# A minibinder for a Streptomyces hydroxymyristoyl-ACP dehydratase

The target was hydroxymyristoyl-ACP dehydratase from Streptomyces, possibly a single domain of it.

Target sequence: MSAASPLGATELIRSGPSGAATAFDVPDDDPSIAGHYPGFNLMPGVYLVEAVDRTVRQWAGPGNEVELAALDRCRFHSPVHPGERVFADVSVERSASGLLCSAAVVTNRGRVADIRLRYRRKESP

Starting binder: MPTEEEVIEEAREVFKPVFKDGDLSFTLNGSSDEPSGPVKEYFAEHAYWFRRLLGIRVRIDSDEDLTEDEKLKDLIMLFPGLGEEVLKRLR

Predicted starting complex, target first:
Amino acid sequence: MSAASPLGATELIRSGPSGAATAFDVPDDDPSIAGHYPGFNLMPGVYLVEAVDRTVRQWAGPGNEVELAALDRCRFHSPVHPGERVFADVSVERSASGLLCSAAVVTNRGRVADIRLRYRRKESP
Amino acid sequence: MPTEEEVIEEAREVFKPVFKDGDLSFTLNGSSDEPSGPVKEYFAEHAYWFRRLLGIRVRIDSDEDLTEDEKLKDLIMLFPGLGEEVLKRLR
């Protein structure tokens, strides 16, 4: 049960040839988010990475499976708080080996994170 | 409750072995740059994130314009509870 992703449902906002965007709401009372020292707070960055990864996989669609190969950048400009709505705006670039994905993570307070993921095509055994 | 500065200062010493030329990166179950200390303990206790990151390279920031402290802050912001795990190493 608790081994499932702690990030709740995400909503597809848009999808096009070069990328996609999703949104989700940060729960007001999720105890896994509670942090109590400045700068190390309420929505951990891996939840934002999870949202970006879902956006990429949703963009790729069934039958076009990719495998996460690297987390190339995590820059967190400001914390994400309980009760906020978060948008993950992902640009996808194809390369010879897979996908290079750059994400801007935004709330009503502005850009809160930059995340870059690199994927390779899933290879058959 | 520790301050951000206290957590970052301790993290600098704990994560020193995975800084190479100012670049903070590591792999899980990798053969070369596997993390030690709090990062390894963190993933032992967080199976979902362990499963999601197994076998990939994690680079906190690929750009070279950031200080080591800024990179450590981003590492600690990335993983829930990692700051507390770092501080447990103080006994």
């Amino acid at each position: 049960m608790s081994a499932a992703s702690p990030l709740g449902a995400t909503e597809l906002i848009r999808s096009g040839p070069s990328g996609a965007a999703t949104a989700f709401d940060v729960p007001d009372d999720d105890p896994s988010i509670a942090g109590h020292y400045p700068g190390f707070n309420l929505m951990p960055g891996v939840y934002l990475v999870e949202a970006v990864d879902r956006t990429v996989r949703q963009w790729a669609g069934p039958g076009n499976e990719v495998e996460l190969a690297a987390l190339d950048r995590c820059r967190f400009h400001s914390p994400v708080h309980p009760g906020e709505r978060v948008f993950a705006d992902v640009s996808v670039e194809r390369s010879a080996s897979g996908l290079l994905c750059s994400a801007a993570v935004v709330t009503n307070r502005g850009r809160v994170a930059d995340i870059r993921l690199r994927y390779r095509r899933k290879e058959s055994p | 409750m520790p301050t951000e500065e206290e957590v970052i200062e301790e993290a600098r010493e704990v994560f020193k072995p995975v800084f190479k030329d100012g670049d903070l990166s590591f792999t899980l179950n990798g053969s070369s740059d596997e993390p030690s200390g709090p990062v390894k303990e963190y993933f032992a206790e967080h199976a979902y994130w362990f499963r999601r990151l197994l076998g990939i390279r994690v680079r906190i920031d690929s750009d070279e314009d950031l200080t080591e402290d800024e990179k450590l802050k981003d590492l600690i912001m990335l993983f829930p509870g990692l700051g507390e795990e770092v501080l447990k190493r103080l006994r």

All structures and binding effects described here were predicted by computation, and none was measured.

## The binder's strand and neighboring helices

Trial 1 put leucine in place of both Ile56 and Ile76 in the binder. Ile56, on strand 2, lay against target Leu68, Ala69 and Ala70, while Ile76, on helix 3, met target Phe40. The variant ranked about level with the starting design, which stayed the current lead. Both leucines kept those partners, suggesting that either hydrophobic shape fits.

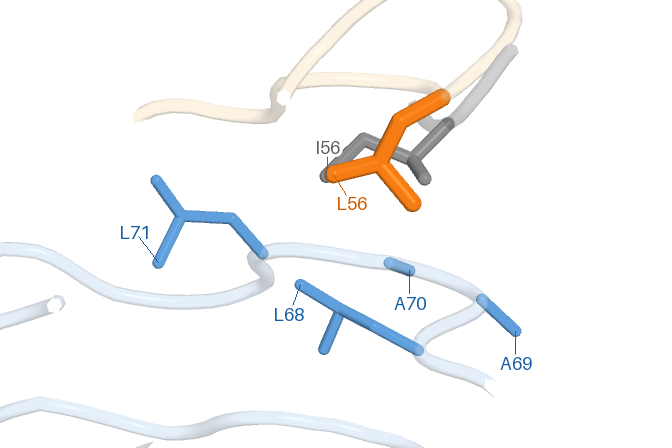
Leucine (orange) in place of binder Ile56 (gray), with target Leu68, Ala69, Ala70 and Leu71 (blue). The close-ups each come from a single predicted structure, whose polar contacts are dashed; the text counts only contacts that most of the models share.

Trial 2 introduced methionine in place of Glu4, which touched target Phe40 from helix 1, and valine in place of Pro80, a loop residue resting on target Pro44 and Val46. The modelled interaction got weaker. Met4 still reached Phe40, but Val80 only grazed target Tyr37 and Pro44, and the binder shifted. Proline's rigid ring may help hold this loop against the target.

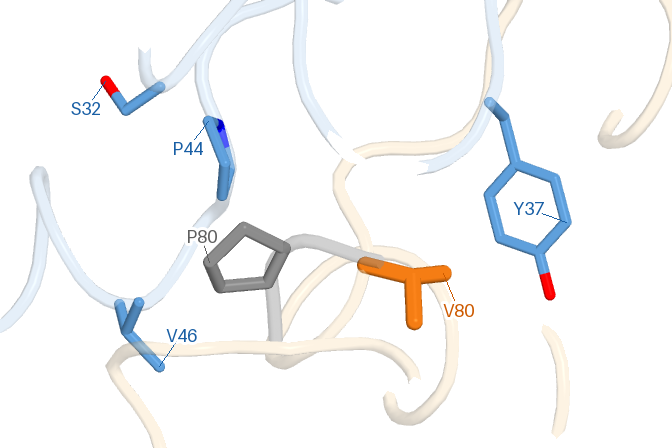
Valine in place of binder Pro80, with target Ser32, Tyr37, Pro44 and Val46.

In trial 3, lysine went in place of Tyr48 and isoleucine in place of Met77. From helix 2, Tyr48 covered target Ala3 through Pro6 and hydrogen-bonded to target Glu50. Met77, on helix 3, touched target Phe40 and Phe76 and made a backbone hydrogen bond with target Gly45. The ranking hardly moved, and neither mutation was kept. Ile77 preserved methionine's contacts, whereas Lys48 had no lasting partner and binder Trp49 lost its contacts too. That patch apparently contributed little in this design.

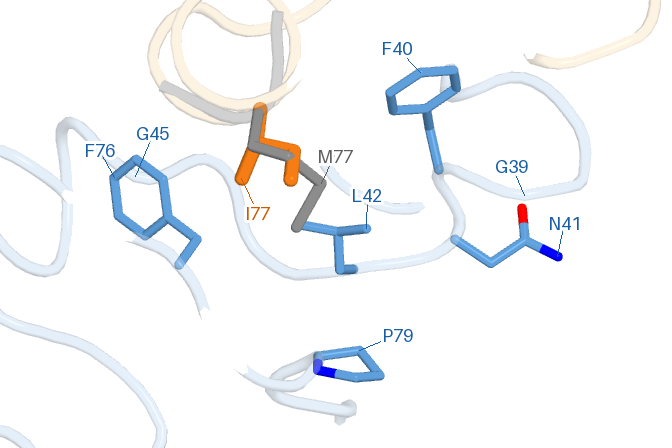
Isoleucine in place of binder Met77, with target Gly39, Phe40, Asn41, Leu42, Gly45, Phe76 and Pro79.

Trial 4 again placed isoleucine in place of Met77, now with methionine in place of Leu66, a loop residue beside target Arg75. The modelled interaction was essentially unchanged, so the current lead stood. Met66 stayed against Arg75, and Ile77 traded target Phe40 for Asn41 while retaining Phe76 and the bond to Gly45. A backbone bond can survive a change of side chain, which may explain the tolerance.

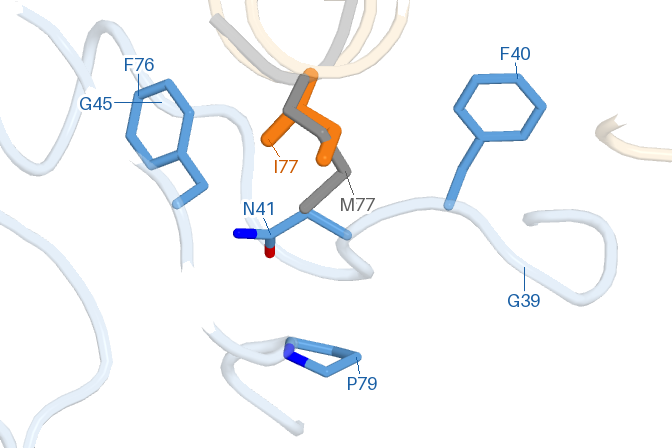
Isoleucine in place of binder Met77, with target Gly39, Phe40, Asn41, Gly45, Phe76 and Pro79.

## The target's helix face and strand edge

Trial 5 tested phenylalanine in place of Arg52 and threonine in place of Arg59. On helix 2, Arg52 formed salt bridges with target Glu50 and Asp53 but sat near the like charge of target Arg57. On strand 2, Arg59 paired its backbone with target Leu71 and touched Asp72. This variant ranked better and became the current lead. Phe52 spread across target Val46, Val49, Glu50, Asp53 and Leu68, and Thr59 kept the backbone bond. Covering hydrophobic surface and removing a repulsion may have outweighed the lost salt bridges, though threonine's preference for strands could also have helped.

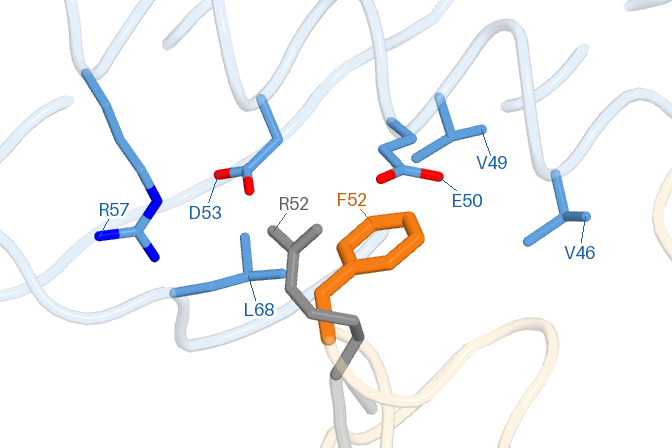
Phenylalanine in place of binder Arg52, with target Val46, Val49, Glu50, Asp53, Arg57 and Leu68.

Trial 6 combined histidine in place of Arg57, whose backbone paired with target Leu71, and leucine in place of Asp74. From helix 3, Asp74 touched target Arg75 and Phe76, forming a salt bridge with the first and a hydrogen bond to the backbone of the second. The design ranked far worse. No reliable bound arrangement emerged. Leucine can make neither polar interaction, a plausible cost, but the histidine may share responsibility.

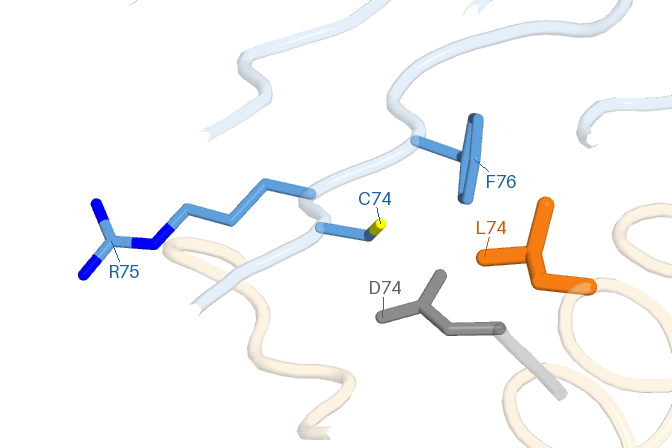
Leucine in place of binder Asp74, with target Cys74, Arg75 and Phe76.

For trial 7, the binder received asparagine in place of Ile60, a loop residue against target Cys74, and aspartate in place of Glu84, which met target Tyr37 from helix 4. A weaker modelled interaction resulted. Asn60 only skimmed target Asp72 through Arg75, and Asp84 scarcely reached His36 and Tyr37. Losing isoleucine's hydrophobic fit, glutamate's reach, or both probably loosened the interface.

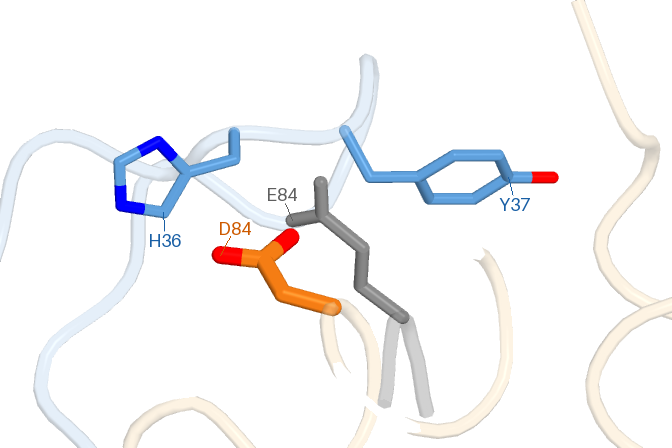
Aspartate in place of binder Glu84, with target His36 and Tyr37.

Trial 8 revisited two positions, with methionine in place of Ile60, next to target Cys74, and valine in place of Asp74, the partner of target Arg75 and Phe76. It ranked worse than the current lead. Met60 found no consistent contact, so hydrophobicity alone seemed insufficient there. Val74 touched target Cys74 and Phe76 but lacked the salt bridge and hydrogen bond, again suggesting that this site prefers aspartate.

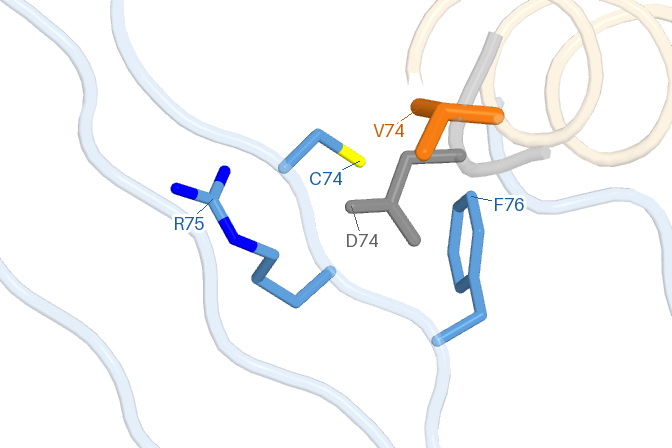
Valine in place of binder Asp74, with target Cys74, Arg75 and Phe76.

## Around target Gly45, Val46 and Tyr37

Trial 9 brought histidine in place of Leu78 and phenylalanine in place of Glu84, the neighbor of target Tyr37. Leu78, on helix 3, made backbone hydrogen bonds with target Gly45 and Val46 and nestled among them, Cys74 and Phe76. The modelled interaction became far weaker. The binder could not be placed with confidence. A polar ring probably suits this hydrophobic hollow poorly, although the effect of Phe84 could not be separated.

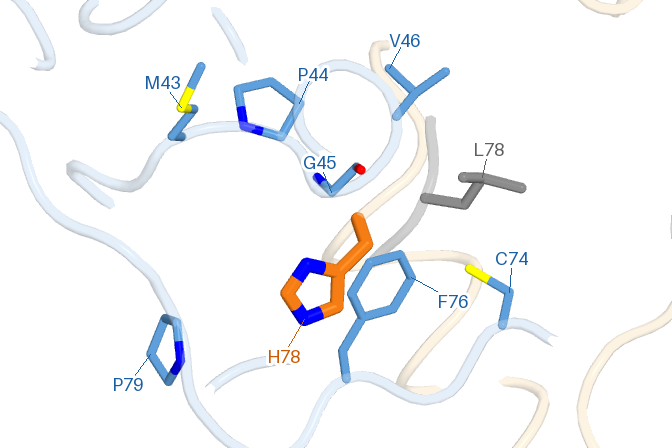
Histidine in place of binder Leu78, with target Met43, Pro44, Gly45, Val46, Cys74, Phe76 and Pro79.

In trial 10, leucine stood in place of Pro80, which rested on target Pro44 and Val46, and alanine in place of Glu84, beside target Tyr37. The pair ranked worse. Leu80 merely brushed Pro44, and Ala84 lost hold of Tyr37. Like valine before it, leucine did not reproduce proline's fit, while alanine was probably too short at position 84.

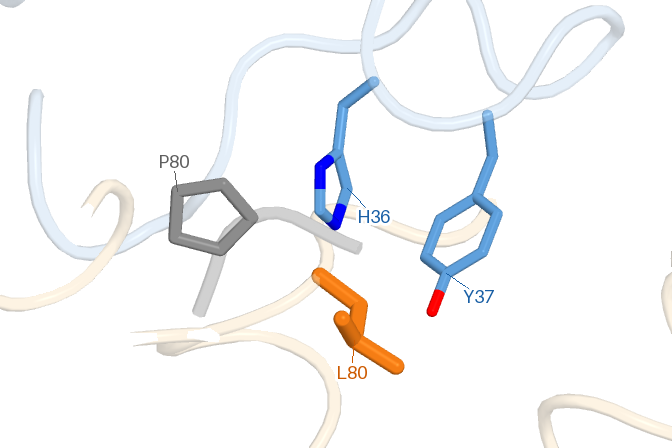
Leucine in place of binder Pro80, with the old binder laid onto the new pose and target His36 and Tyr37 drawn.

Trial 11 used glutamine in place of Leu78, in the hollow by target Gly45, Val46, Cys74 and Phe76, and isoleucine in place of Leu87, which lightly touched target Tyr37 from helix 4. The ranking was far worse. As with histidine at position 78, no dependable complex was predicted. Burying a polar group there is a likely cause, though Ile87 may have contributed.

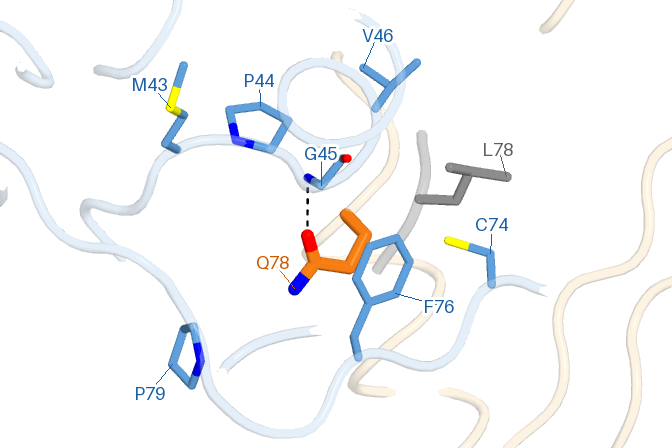
Glutamine in place of binder Leu78, with target Met43, Pro44, Gly45, Val46, Cys74, Phe76 and Pro79.

## The paired strand and its flanks

Trial 12 set glutamine in place of Arg57, backbone partner of target Leu71, and tyrosine in place of Leu66, next to target Arg75. The modelled interaction weakened. Both contacts nevertheless survived, and binder Asp61 gained a salt bridge with target Arg73, so the contacts did not explain the decline.

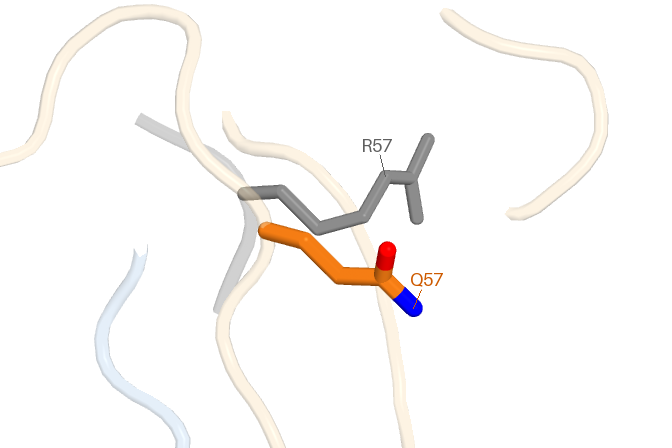
Glutamine in place of binder Arg57, with no target residue near enough to be drawn.

Trial 13 tried valine in place of Arg57, paired with target Leu71, and methionine in place of Leu87, at the edge of target Tyr37. The variant ranked far worse. Its position on the target was too uncertain to assign contacts. Every replacement of binder Arg57 had now accompanied a decline, hinting at a role beyond its backbone bond, but none had been made alone.

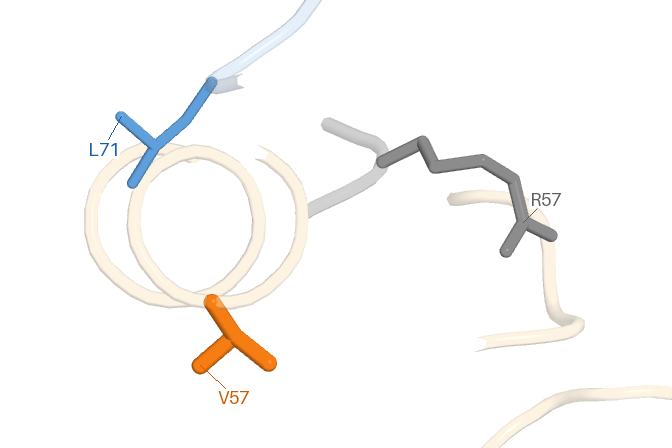
Valine in place of binder Arg57, with the variant laid onto the earlier design's pose and target Leu71 drawn.

Trial 14 paired tyrosine in place of Leu53 with methionine in place of Phe79. Leu53, on helix 2, had only marginal contact with target Val46 and Leu68, as did the loop residue Phe79 with target Asn41. The outcome was a far weaker modelled interaction. Tyr53 reached target Val49 and Leu68, but Met79 had no stable partner, the binder moved, and its Phe52 lost target Val46 and Glu50. The added ring may have crowded that patch, or Phe79 may have supported the binder's fold.

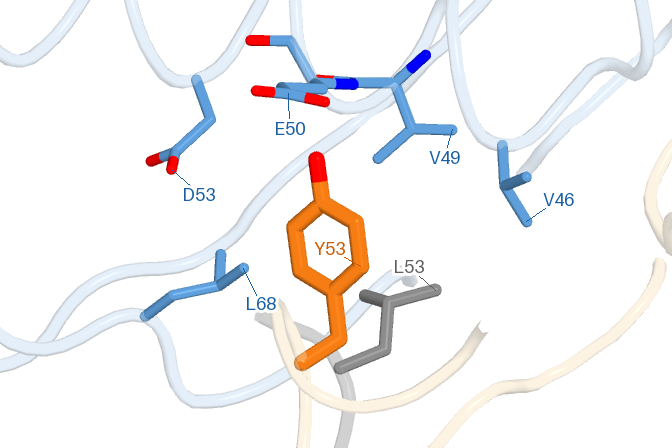
Tyrosine in place of binder Leu53, with target Val46, Val49, Glu50, Asp53 and Leu68.

## The target's aromatic loop and nearby sites

Trial 15 put lysine in place of Asp23, on strand 1 with no regular target contact, and alanine in place of Leu87, which grazed target Tyr37. The design ranked better and took over as the current lead. Neither new residue held a contact, leaving the gain without a clear structural explanation.

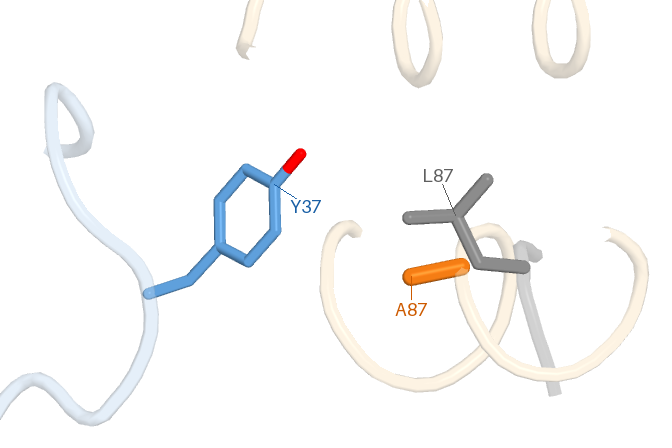
Alanine in place of binder Leu87, with target Tyr37.

Trial 16 introduced valine in place of Leu66, against target Arg75, and alanine in place of Gly83, on helix 4 and by then without a persistent partner. The modelled interaction got stronger, making this the current lead. Val66 kept Arg75, and Ala83 met target Tyr37 and Phe40. Binder Ile8 also reached Phe40, Glu4 touched target Gly39, and Lys73 hydrogen-bonded to the Gly39 backbone. Alanine's methyl group may have filled a gap and steadied the helix, though valine's share remained unknown.

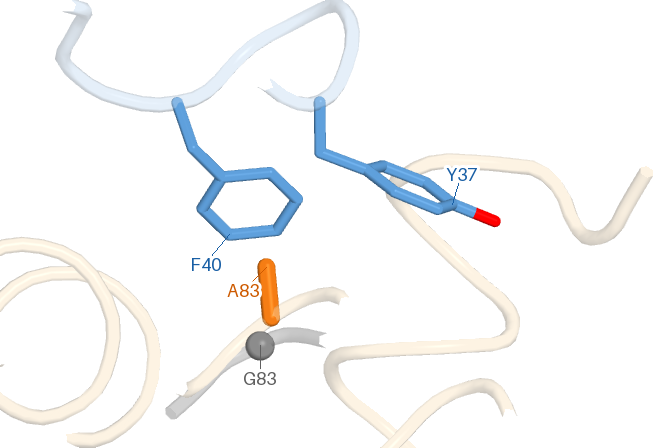
Alanine in place of binder Gly83, with target Tyr37 and Phe40.

Trial 17 tested phenylalanine in place of Trp49, which lay against target Ser32 and Tyr47 from helix 2, and isoleucine in place of Met77, which contacted target Phe40, Asn41, Gly45 and Phe76. The result ranked far worse. Phe49 only skirted target Val46 and Tyr47, and Ile77 retained just Phe76 and the Gly45 bond. Since Ile77 had been tolerated earlier, the smaller ring at position 49 was a suspect. However, Trp49 had lost its contacts harmlessly in trial 3, so either residue may have mattered more in this design.

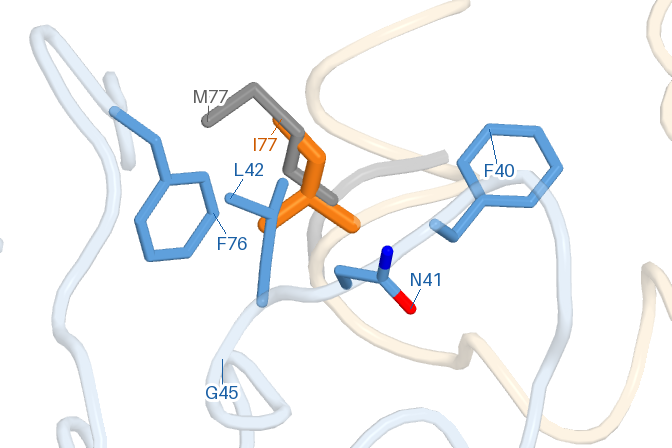
Isoleucine in place of binder Met77, with target Phe40, Asn41, Leu42, Gly45 and Phe76.

## The whole interface

The best design came from trial 16 and ranked far better than the start, with a confidently predicted interface. It carried Lys23, Phe52, Thr59, Val66, Ala83 and Ala87.

Final binder: MPTEEEVIEEAREVFKPVFKDGKLSFTLNGSSDEPSGPVKEYFAEHAYWFRFLLGIRVTIDSDEDVTEDEKLKDLIMLFPGLAEEVAKRLR

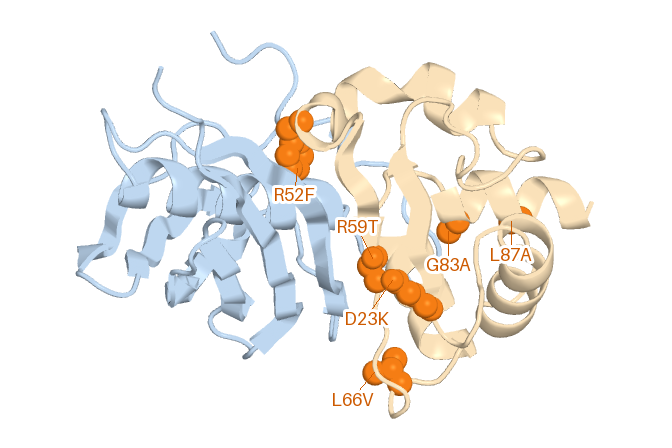
The final complex, with the target pale blue, the binder pale orange and the side chains that differ from the start as orange spheres.

The predictions favor a binder whose backbone pairs with the target's strand at Leu71, Arg73 and Cys74, through binder Arg57, Thr59 and Ile60, and with target Gly45 and Val46, through binder Met77 and Leu78. Among side chains, they favor hydrophobic Leu78 in the hollow by target Phe76, Ile60 against target Cys74, rigid Pro80 on target Pro44, and acidic Asp74 beside target Arg75. Aromatic Phe52 appears to suit the helix face at target Val49 and Glu50, as does Trp49 beside target Tyr47. Near target Tyr37 and Phe40, small alanines at binder positions 83 and 87 are favored, with Glu84 retained.

The predictions argue against polar residues at binder position 78, hydrophobic ones at 74, a bulky ring at 53, and replacing Arg57, Ile60 or Pro80. Because every trial changed two residues, each of these preferences remains an inference.